The surface that the binder covers on the SseB family protein from Streptacidiphilus is a greasy patch with a charged rim. How tightly each design is said to bind is judged from predicted structures; nothing here, shape or strength, has been measured.

Target sequence: MYAGRTAPGCLMDTFRRAVLLCPTEDREPLAVDDRGITWLLAFTTPAALARWAVARGDGAAPWEFARIDGARLLDVAAPEAGSPCGVAVDVGSDRPLLLPPVRGIVPDRVAVDEKNGAIAARRRVGL
Starting binder sequence: MSLEELTSFSLEETLEFYRFYKERLRKRKDVSPEGRERAERAFENAMKAAREAHSGQGFLGFKF

Structure prediction before any mutation:
């Protein structure tokens, strides 16, 4: 049985090795908040980024972007958000992928399903 | 899988990806009741966002 045609380990390995185009604002990766989750925006191709920019309706202003691999988005950028933060890939297309901030996707210390337990166990020795 | 395959997920495949992580949460015993509730809310909100994005409606306030 092809249970879960998405093989989560394969998907995550592929994403982590991929280089994504990430629009920036003030040289920081652009993020948007939705229902208590911060979403870093990432695009697989220049066409995908352009489609998003058009759908957004901000006019013709060009978007600055950075090339960031998926591992860095998940392991560095998302933890730096200071709030539950995932990555939204190719929004504005008919096949977006949203990677939520959970264990197995982002580091445990910033995952919503480990946050309190990990903090409580972190530094019991003289700190 | 390839990068192209990564961006060809249907809504059903996306929801199945989320179900995998929800099942992992269900089996864990090291999560407080509050942590479990936060994670369940996050999954529900992410699934709702995915449904909106796939329908071409207002994901993050954008028209698609």
């Amino acid at each position: 049985m092809y249970a879960g045609r998405t093989a989560p380990g394969c998907l995550m390995d592929t994403f982590r090795r991929a280089v994504l185009l990430c629009p920036t604002e003030d040289r920081e990766p652009l993020a948007v908040d939705d229902r208590g989750i911060t979403w870093l925006l990432a695009f697989t191709t220049p066409a995908a980024l352009a489609r998003w920019a058009v759908a957004r309706g901000d006019g013709a202003a060009p978007w600055e972007f950075a090339r960031i691999d998926g591992a860095r988005l998940l392991d560095v950028a998302a933890p730096e958000a200071g709030s539950p933060c995932g990555v939204a890939v190719d929004v504005g297309s008919d096949r977006p992928l949203l990677l939520p901030p959970v264990r197995g996707i982002v580091p445990d210390r910033v995952a919503v399903d480990e946050k309190n337990g990990a903090i409580a166990a972190r530094r019991r020795v003289g700190l | 899988m390839s990068l192209e395959e990564l961006t060809s997920f249907s809504l059903e495949e996306t929801l199945e990806f989320y179900r995998f992580y929800k099942e992992r949460l269900r089996k864990r015993k090291d999560v407080s009741p509050e942590g479990r509730e936060r994670a369940e809310r996050a999954f529900e909100n992410a699934m709702k966002a995915a449904r909106e994005a796939h329908s071409g409606q207002g994901f993050l306030g954008f028209k698609f």

The target's greasy patch includes P8, L11, M12 and F15, with L97, L98 and L99 on a neighboring strand. T44 and A18 lie to one side, R95 and P96 to another, and R103, D113 and K115 supply charge at the rim. The starting binder, a small protein of three helices, sets F17 into the patch and R28 and D30 against the rim. Every substitution below is in the binder, and each is made on the best design so far.

### Trial 1: F9->M

The binder's F9 sits in the loop after helix 1. Its side chain rests against the target's T6 and L11, and its backbone hydrogen-bonds to the target's R95. What does F9->M do to the strength of the complex?

Prediction: strengthens it, and the variant becomes the best design so far. M9 keeps all the contacts of F9, while the binder's L6 gains the target's T14 and F62 gains L41. Methionine is greasy but slimmer than phenylalanine, which may let those neighbors settle closer.

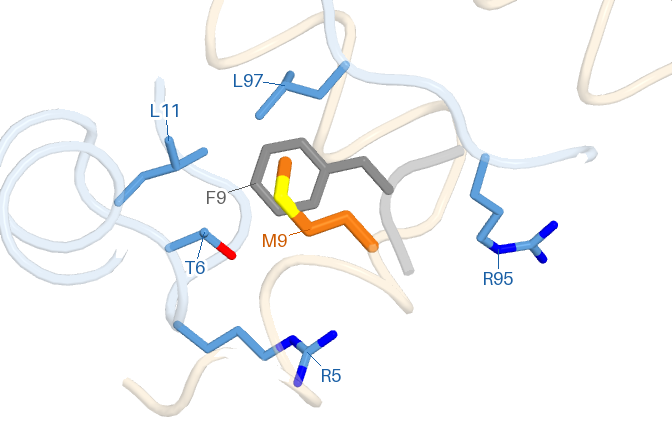
Close-up of F9->M, with the old side chain in gray, the new one in orange and the target's R5, T6, L11, R95 and L97 in blue. The close-ups each come from a single predicted structure, whose polar contacts are dashed; the text goes by what most predictions agree on, which may be fewer bonds.

### Trial 2: S10->P

The binder's S10, in the same loop, has no lasting contact with the target. Would one anticipate the S10->P variant to bind the target less well than the best design so far?

Prediction: no, comparable binding is anticipated, and the best design stays as it was. P10 does not reach the target either. The binder's Y21 loses its contact with the target's P8, at no visible cost. A residue that faces away from the partner probably has little direct say.

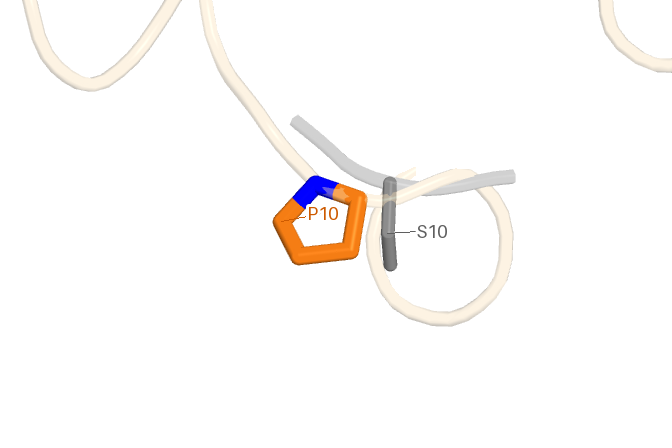
Close-up of S10->P, where no target residue is close enough to be drawn.

### Trial 3: F64->I

F64 is the binder's last residue, lying against the target's A55, R56 and G92. Would you kindly say whether F64->I is a gain or a loss for binding?

Prediction: seemingly neither; a wash, so the substitution is not kept. I64 rests on the target's V32, W52 and R56 instead. One greasy side chain replaces another, and the new contacts may simply make up for the old.

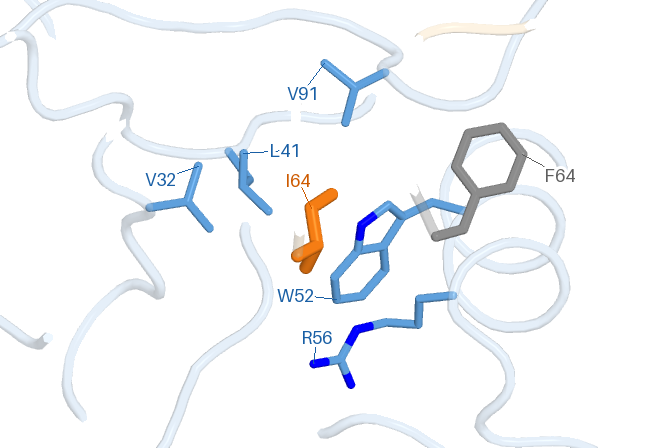
Close-up of F64->I, the old binder laid onto the new pose, with the target's V32, L41, W52, R56 and V91.

### Trial 4: G35->Y

G35 is on the binder's helix 3, only grazing the target's V112 and D113. So, hey, G35->Y: good idea or bad idea for binding?

Prediction: bad idea; computed binding drops a long way, and the best design is unchanged. Y35 itself looks busy, with a side-chain hydrogen bond to the backbone of the target's R103 and contacts with R103, V112, D113 and E114. Elsewhere, though, the binder's L6 lets go of T14 and F15, and Y18 of L98. The large ring may shift the binder off the greasy patch.

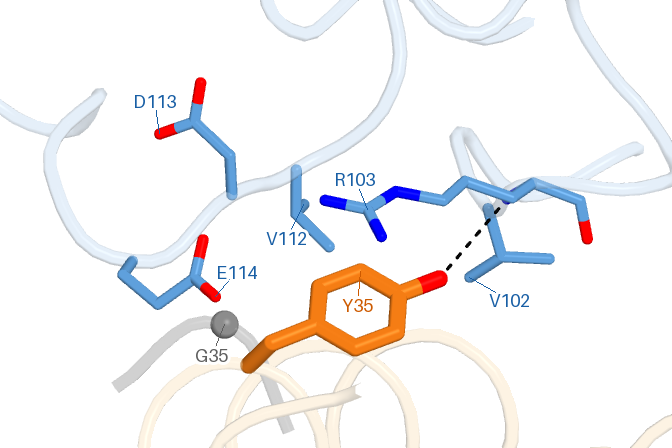
Close-up of G35->Y, with the target's V102, R103, V112, D113 and E114.

### Trial 5: Y21->F

On helix 2, the binder's Y21 lies against the target's P8, G104 and I105. What does Y21->F, which removes one hydroxyl, do to the strength of the complex?

Prediction: nothing notable, and the best design so far stands. F21 touches the same three residues, though the binder's F62 loses the target's L41. The aromatic ring seems to do the work here, with the hydroxyl adding little.

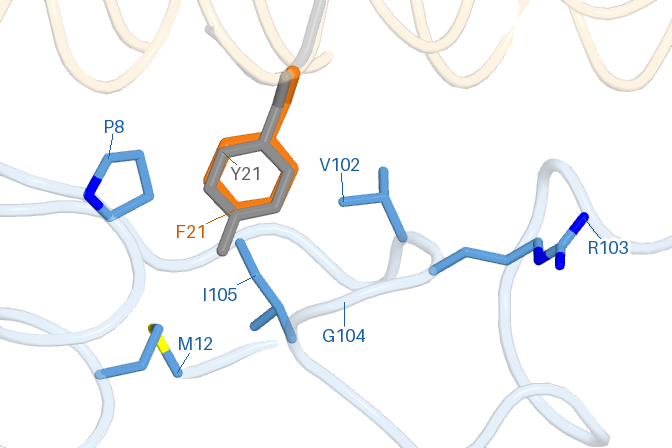
Close-up of Y21->F, with the target's P8, M12, V102, R103, G104 and I105.

### Trial 6: F62->I

The binder's F62, in the tail, touches many target residues: V32, D34, W39, L41, A88 and V91. Would one anticipate the F62->I variant to bind less well than the best design so far?

Prediction: no; better binding is anticipated, and I62 is carried forward. Oddly, I62 only skims the target's D34 and L98. The contacts do not explain this gain; perhaps the smaller side chain relieves crowding.

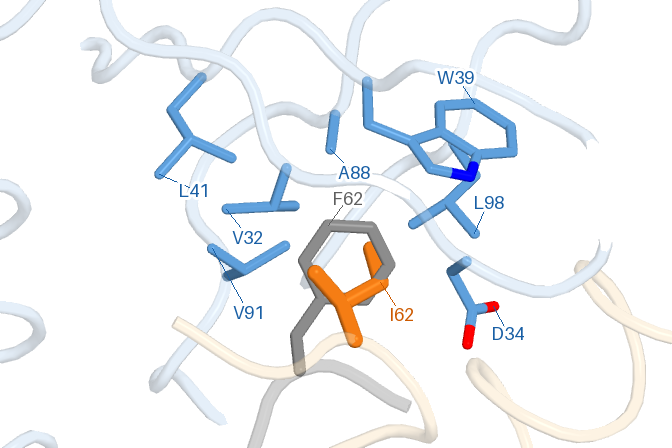
Close-up of F62->I, with the target's V32, D34, W39, L41, A88, V91 and L98.

### Trial 7: M9->V

Position 9 returns, now holding M9, which lies on the target's L11 and hydrogen-bonds to R95 through its backbone. Is M9->V a gain or a loss for binding, in your view?

Prediction: seemingly a loss, and a large one, so M9 stays. V9 hardly meets the target's L11 or R95, and the backbone hydrogen bond is gone. The binder's L3, L6 and F17 each drop a greasy contact too, while N45 and E52 gain polar ones with the target's R35. Valine is shorter than either methionine or phenylalanine, and probably cannot fill the space.

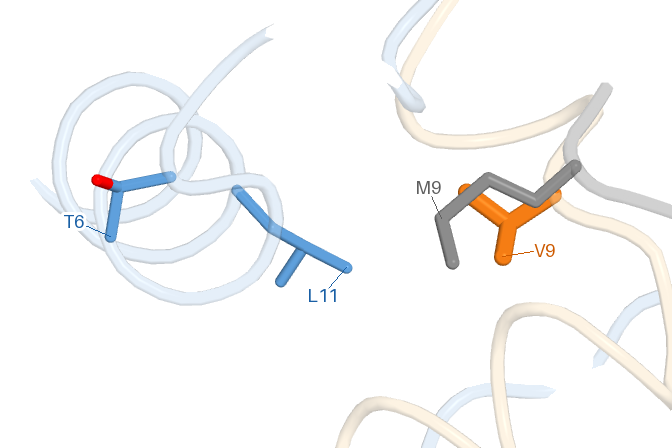
Close-up of M9->V, with the target's T6 and L11.

### Trial 8: E16->Q

E16, on the binder's helix 2, comes near only the target's Y2, and lightly. Hey, E16->Q: good idea or bad idea for binding?

Prediction: neither, really. Modelled binding holds steady, and the best design is unchanged. Q16 has no lasting contact, and the binder's D30 loses the target's K115. The charge at position 16 probably counts for little because it has no close partner.

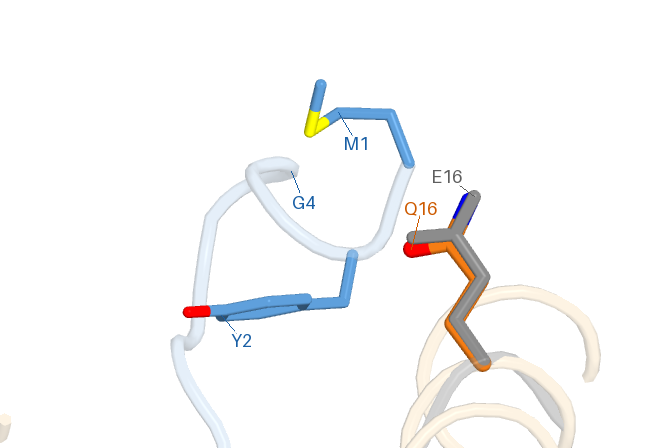
Close-up of E16->Q, with the target's M1, Y2 and G4.

### Trial 9: V31->R

The binder's V31, in the loop before helix 3, leans on the target's D113. What does V31->R do to the strength of the complex?

Prediction: weakens it severely, so V31 remains. R31 only brushes the target's E114. The binder's R28 loses its salt bridge with D113, D30 loses K115 and F17 loses M12; new contacts from Y21, L25 and A49 do not appear to compensate. A second positive charge close to R28 may upset the pairing at this rim.

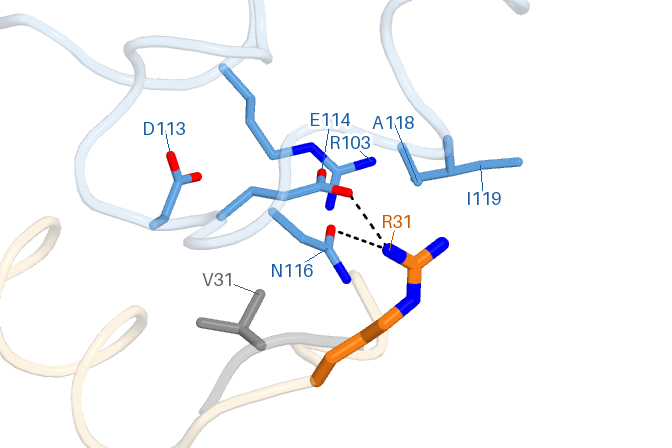
Close-up of V31->R, with the target's R103, D113, E114, N116, A118 and I119.

### Trial 10: L3->K

On helix 1, the binder's L3 covers the target's A18 and T44. Would one anticipate weaker binding from L3->K than from the best design so far?

Prediction: no, comparable binding is anticipated, and L3 is retained. K3 keeps both contacts and adds side-chain hydrogen bonds to the backbone of the target's V19 and T44. The binder's T7 moves from T44 to V89 and D90, and H54 gives up a hydrogen bond to R95. Lysine is long enough to cover the same ground, and its gains may be offset by the losses.

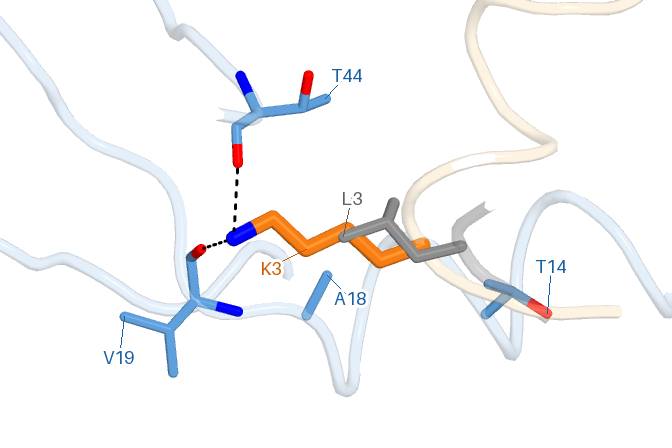
Close-up of L3->K, with the target's T14, A18, V19 and T44.

### Trial 11: T7->A

The binder's T7, one turn further along helix 1, touches the target's T44. Would you say T7->A is a gain or a loss for binding?

Prediction: seemingly a gain, and A7 joins the best design so far. A7 still meets T44. The binder's S8 gains a backbone hydrogen bond to the target's R95, while H54 loses its own bond to that residue. A small, nonpolar side chain seems to be enough here, though the contacts only partly account for the gain.

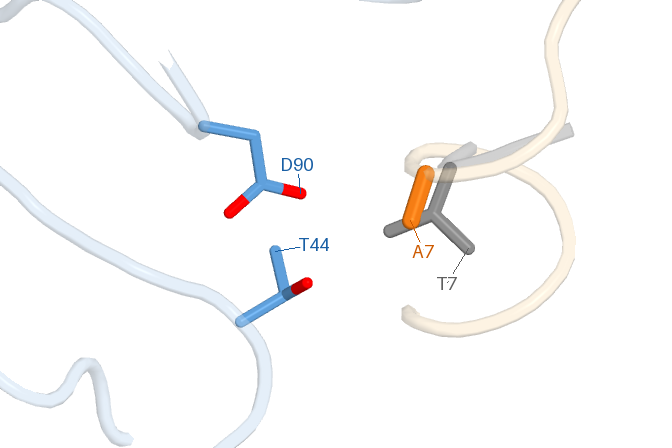
Close-up of T7->A, with the target's T44 and D90.

### Trial 12: L3->Y

Position 3 again: the binder's L3 lies over the target's A18 and T44. Hey, L3->Y: good idea or bad idea for binding?

Prediction: bad idea; expected binding falls sharply, and L3 is kept. Y3 touches the same two residues, but the binder's M1 loses the target's L11 and its backbone hydrogen bond to T14, and L6 loses L97. The ring is bulkier than leucine or the slim lysine, and may push these neighbors away.

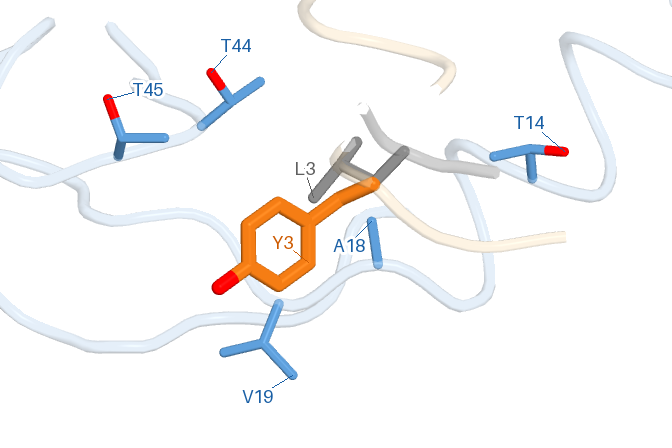
Close-up of L3->Y, with the target's T14, A18, V19, T44 and T45.

### Trial 13: Y21->F

This substitution is tried again, now with I62 and A7 in place. The binder's Y21 currently touches the target's G104 and I105. What does Y21->F do to the strength of the complex?

Prediction: nothing notable, as before, and Y21 stays. F21 meets P8 and V102 as well as G104 and I105, and the binder's D30 gains a backbone hydrogen bond with the target's N116. Either aromatic ring appears to serve.

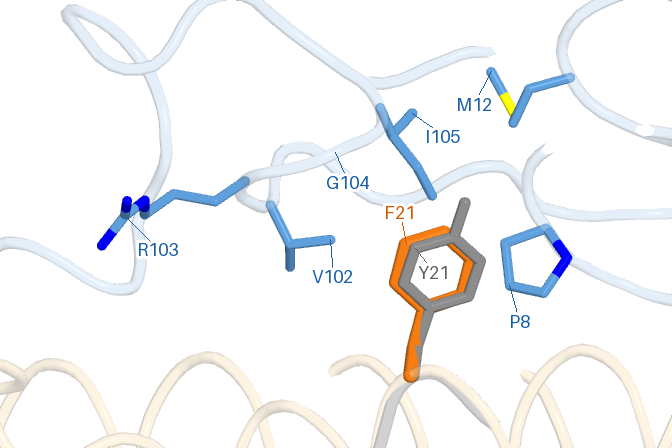
Close-up of Y21->F in the newer design, with the target's P8, M12, V102, R103, G104 and I105.

### Trial 14: T14->N

T14 begins the binder's helix 2, just within reach of the target's P96 and L97. Would one anticipate the T14->N variant to bind less well than the best design so far?

Prediction: yes, weaker binding is anticipated, and T14 is kept. Yet N14 gains a side-chain hydrogen bond to the backbone of the target's P96, and the binder's M9 gains L97. The contacts do not explain the loss; asparagine's greater polarity beside L97 is one possibility.

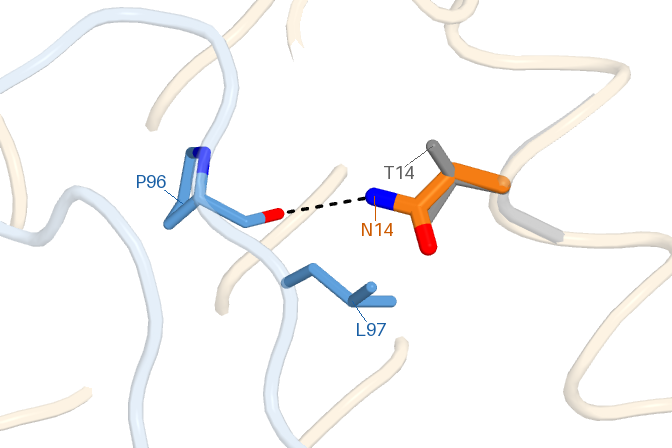
Close-up of T14->N, with the target's P96 and L97.

### Trial 15: E13->D

The binder's E13, just before T14, has no lasting contact with the target. Is E13->D a gain or a loss for binding, in your view?

Prediction: seemingly neither; a wash, and the best design so far is unchanged. D13 touches the target's T6, while the binder's S8 loses its backbone hydrogen bond to R95. The charge is the same and only the length differs, which may be why so little changes.

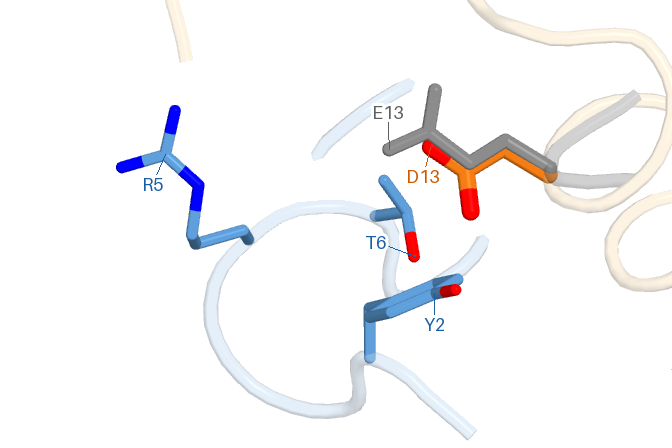
Close-up of E13->D, with the target's Y2, R5 and T6.

### Trial 16: A53->E

Near the end of helix 3, the binder's A53 sits against the target's D94 and P96. Hey, A53->E: good idea or bad idea for binding?

Prediction: bad idea; computed binding drops heavily, and A53 remains. E53 keeps P96 but loses D94. The binder's N45 and H54 lose contacts with the target's R35 and R95, and A46 loses L98, despite new polar contacts from D30, S32 and R38. A negative charge brought near D94 is probably repelled.

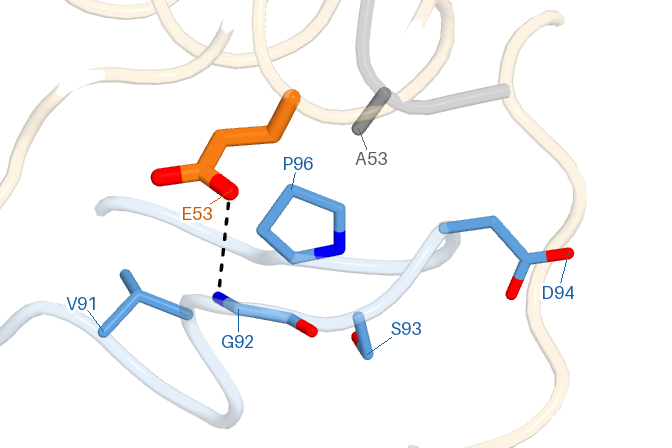
Close-up of A53->E, with the target's V91, G92, S93, D94 and P96.

### Trial 17: F17->Y

The binder's F17, on helix 2, is buried among the target's P8, L11, M12, L97 and L99. What does F17->Y do to the strength of the complex?

Prediction: weakens it, so F17 is kept. Y17 holds on to all of these but M12. The binder's Y18 gains L97 and R38 gains a salt bridge with E114, without rescuing the score for binding. The added hydroxyl is probably unwelcome in such greasy surroundings.

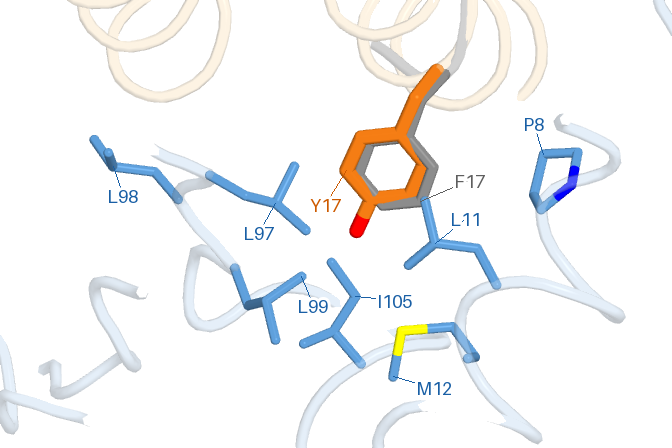
Close-up of F17->Y, with the target's P8, L11, M12, L97, L98, L99 and I105.

### Trial 18: E5->D

The binder's E5, on helix 1, comes only loosely near the target's R5. Would one anticipate the E5->D variant to bind less well than the best design so far?

Prediction: no, comparable binding is anticipated, and E5 stays. D5 has no lasting contact, the binder's L6 loses T14, and S8 loses its backbone hydrogen bond to R95. The shorter acid probably gives up little, since E5 held R5 so loosely.

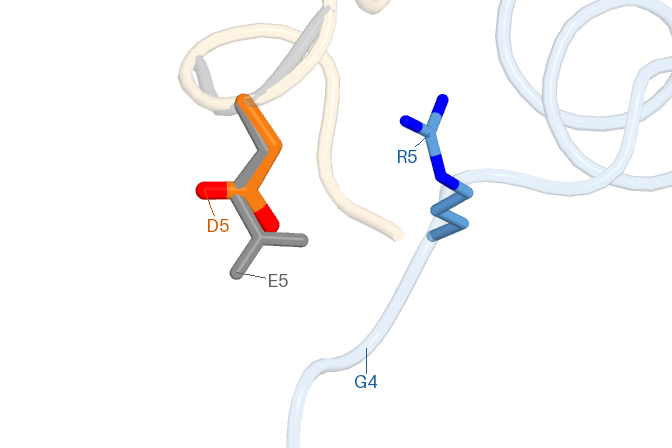
Close-up of E5->D, with the target's G4 and R5.

### What does this target want from a binder?

The best design overall is the one reached at T7->A. It carries F9->M, F62->I and T7->A, and is predicted to bind far better than the start.

Final binder sequence: MSLEELASMSLEETLEFYRFYKERLRKRKDVSPEGRERAERAFENAMKAAREAHSGQGFLGIKF

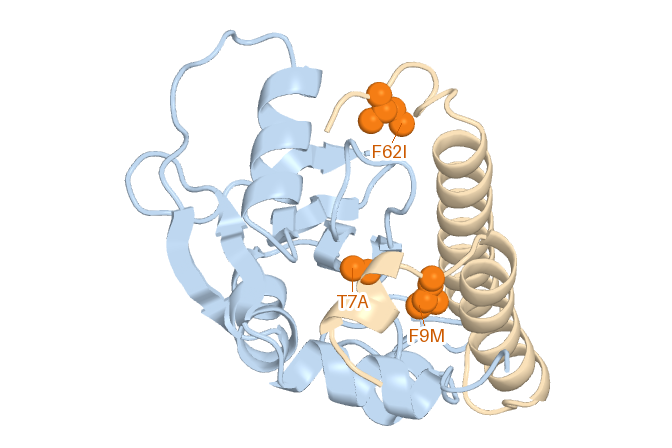
The whole final complex, target pale blue and binder pale orange, with the side chains that differ from the start as orange spheres.

The predictions favor a greasy core. Position 17 wants phenylalanine against the target's P8, L11, M12, L97 and L99, and tyrosine is expected to cost binding. Position 9 favors methionine over phenylalanine, with valine much the poorest. Position 21 accepts either tyrosine or phenylalanine.

Size matters around that core. Over the target's A18 and T44, position 3 takes leucine or lysine but not tyrosine. Position 7 favors alanine over threonine, and position 62 isoleucine over phenylalanine, though the contacts leave the reasons partly open. Position 35 is best left as glycine rather than tyrosine.

At the charged edges, the predictions favor keeping valine at 31, beside the target's D113, and avoiding arginine there. They also favor alanine over glutamate at 53, near D94. R28 and D30 pair with the target's D113 and R103, an arrangement that looks worth preserving although neither residue was varied. Position 14 favors threonine over asparagine, for no clear reason. The changes tried at 5, 10, 13, 16 and 64 made no notable difference, so those positions look like the freer ones.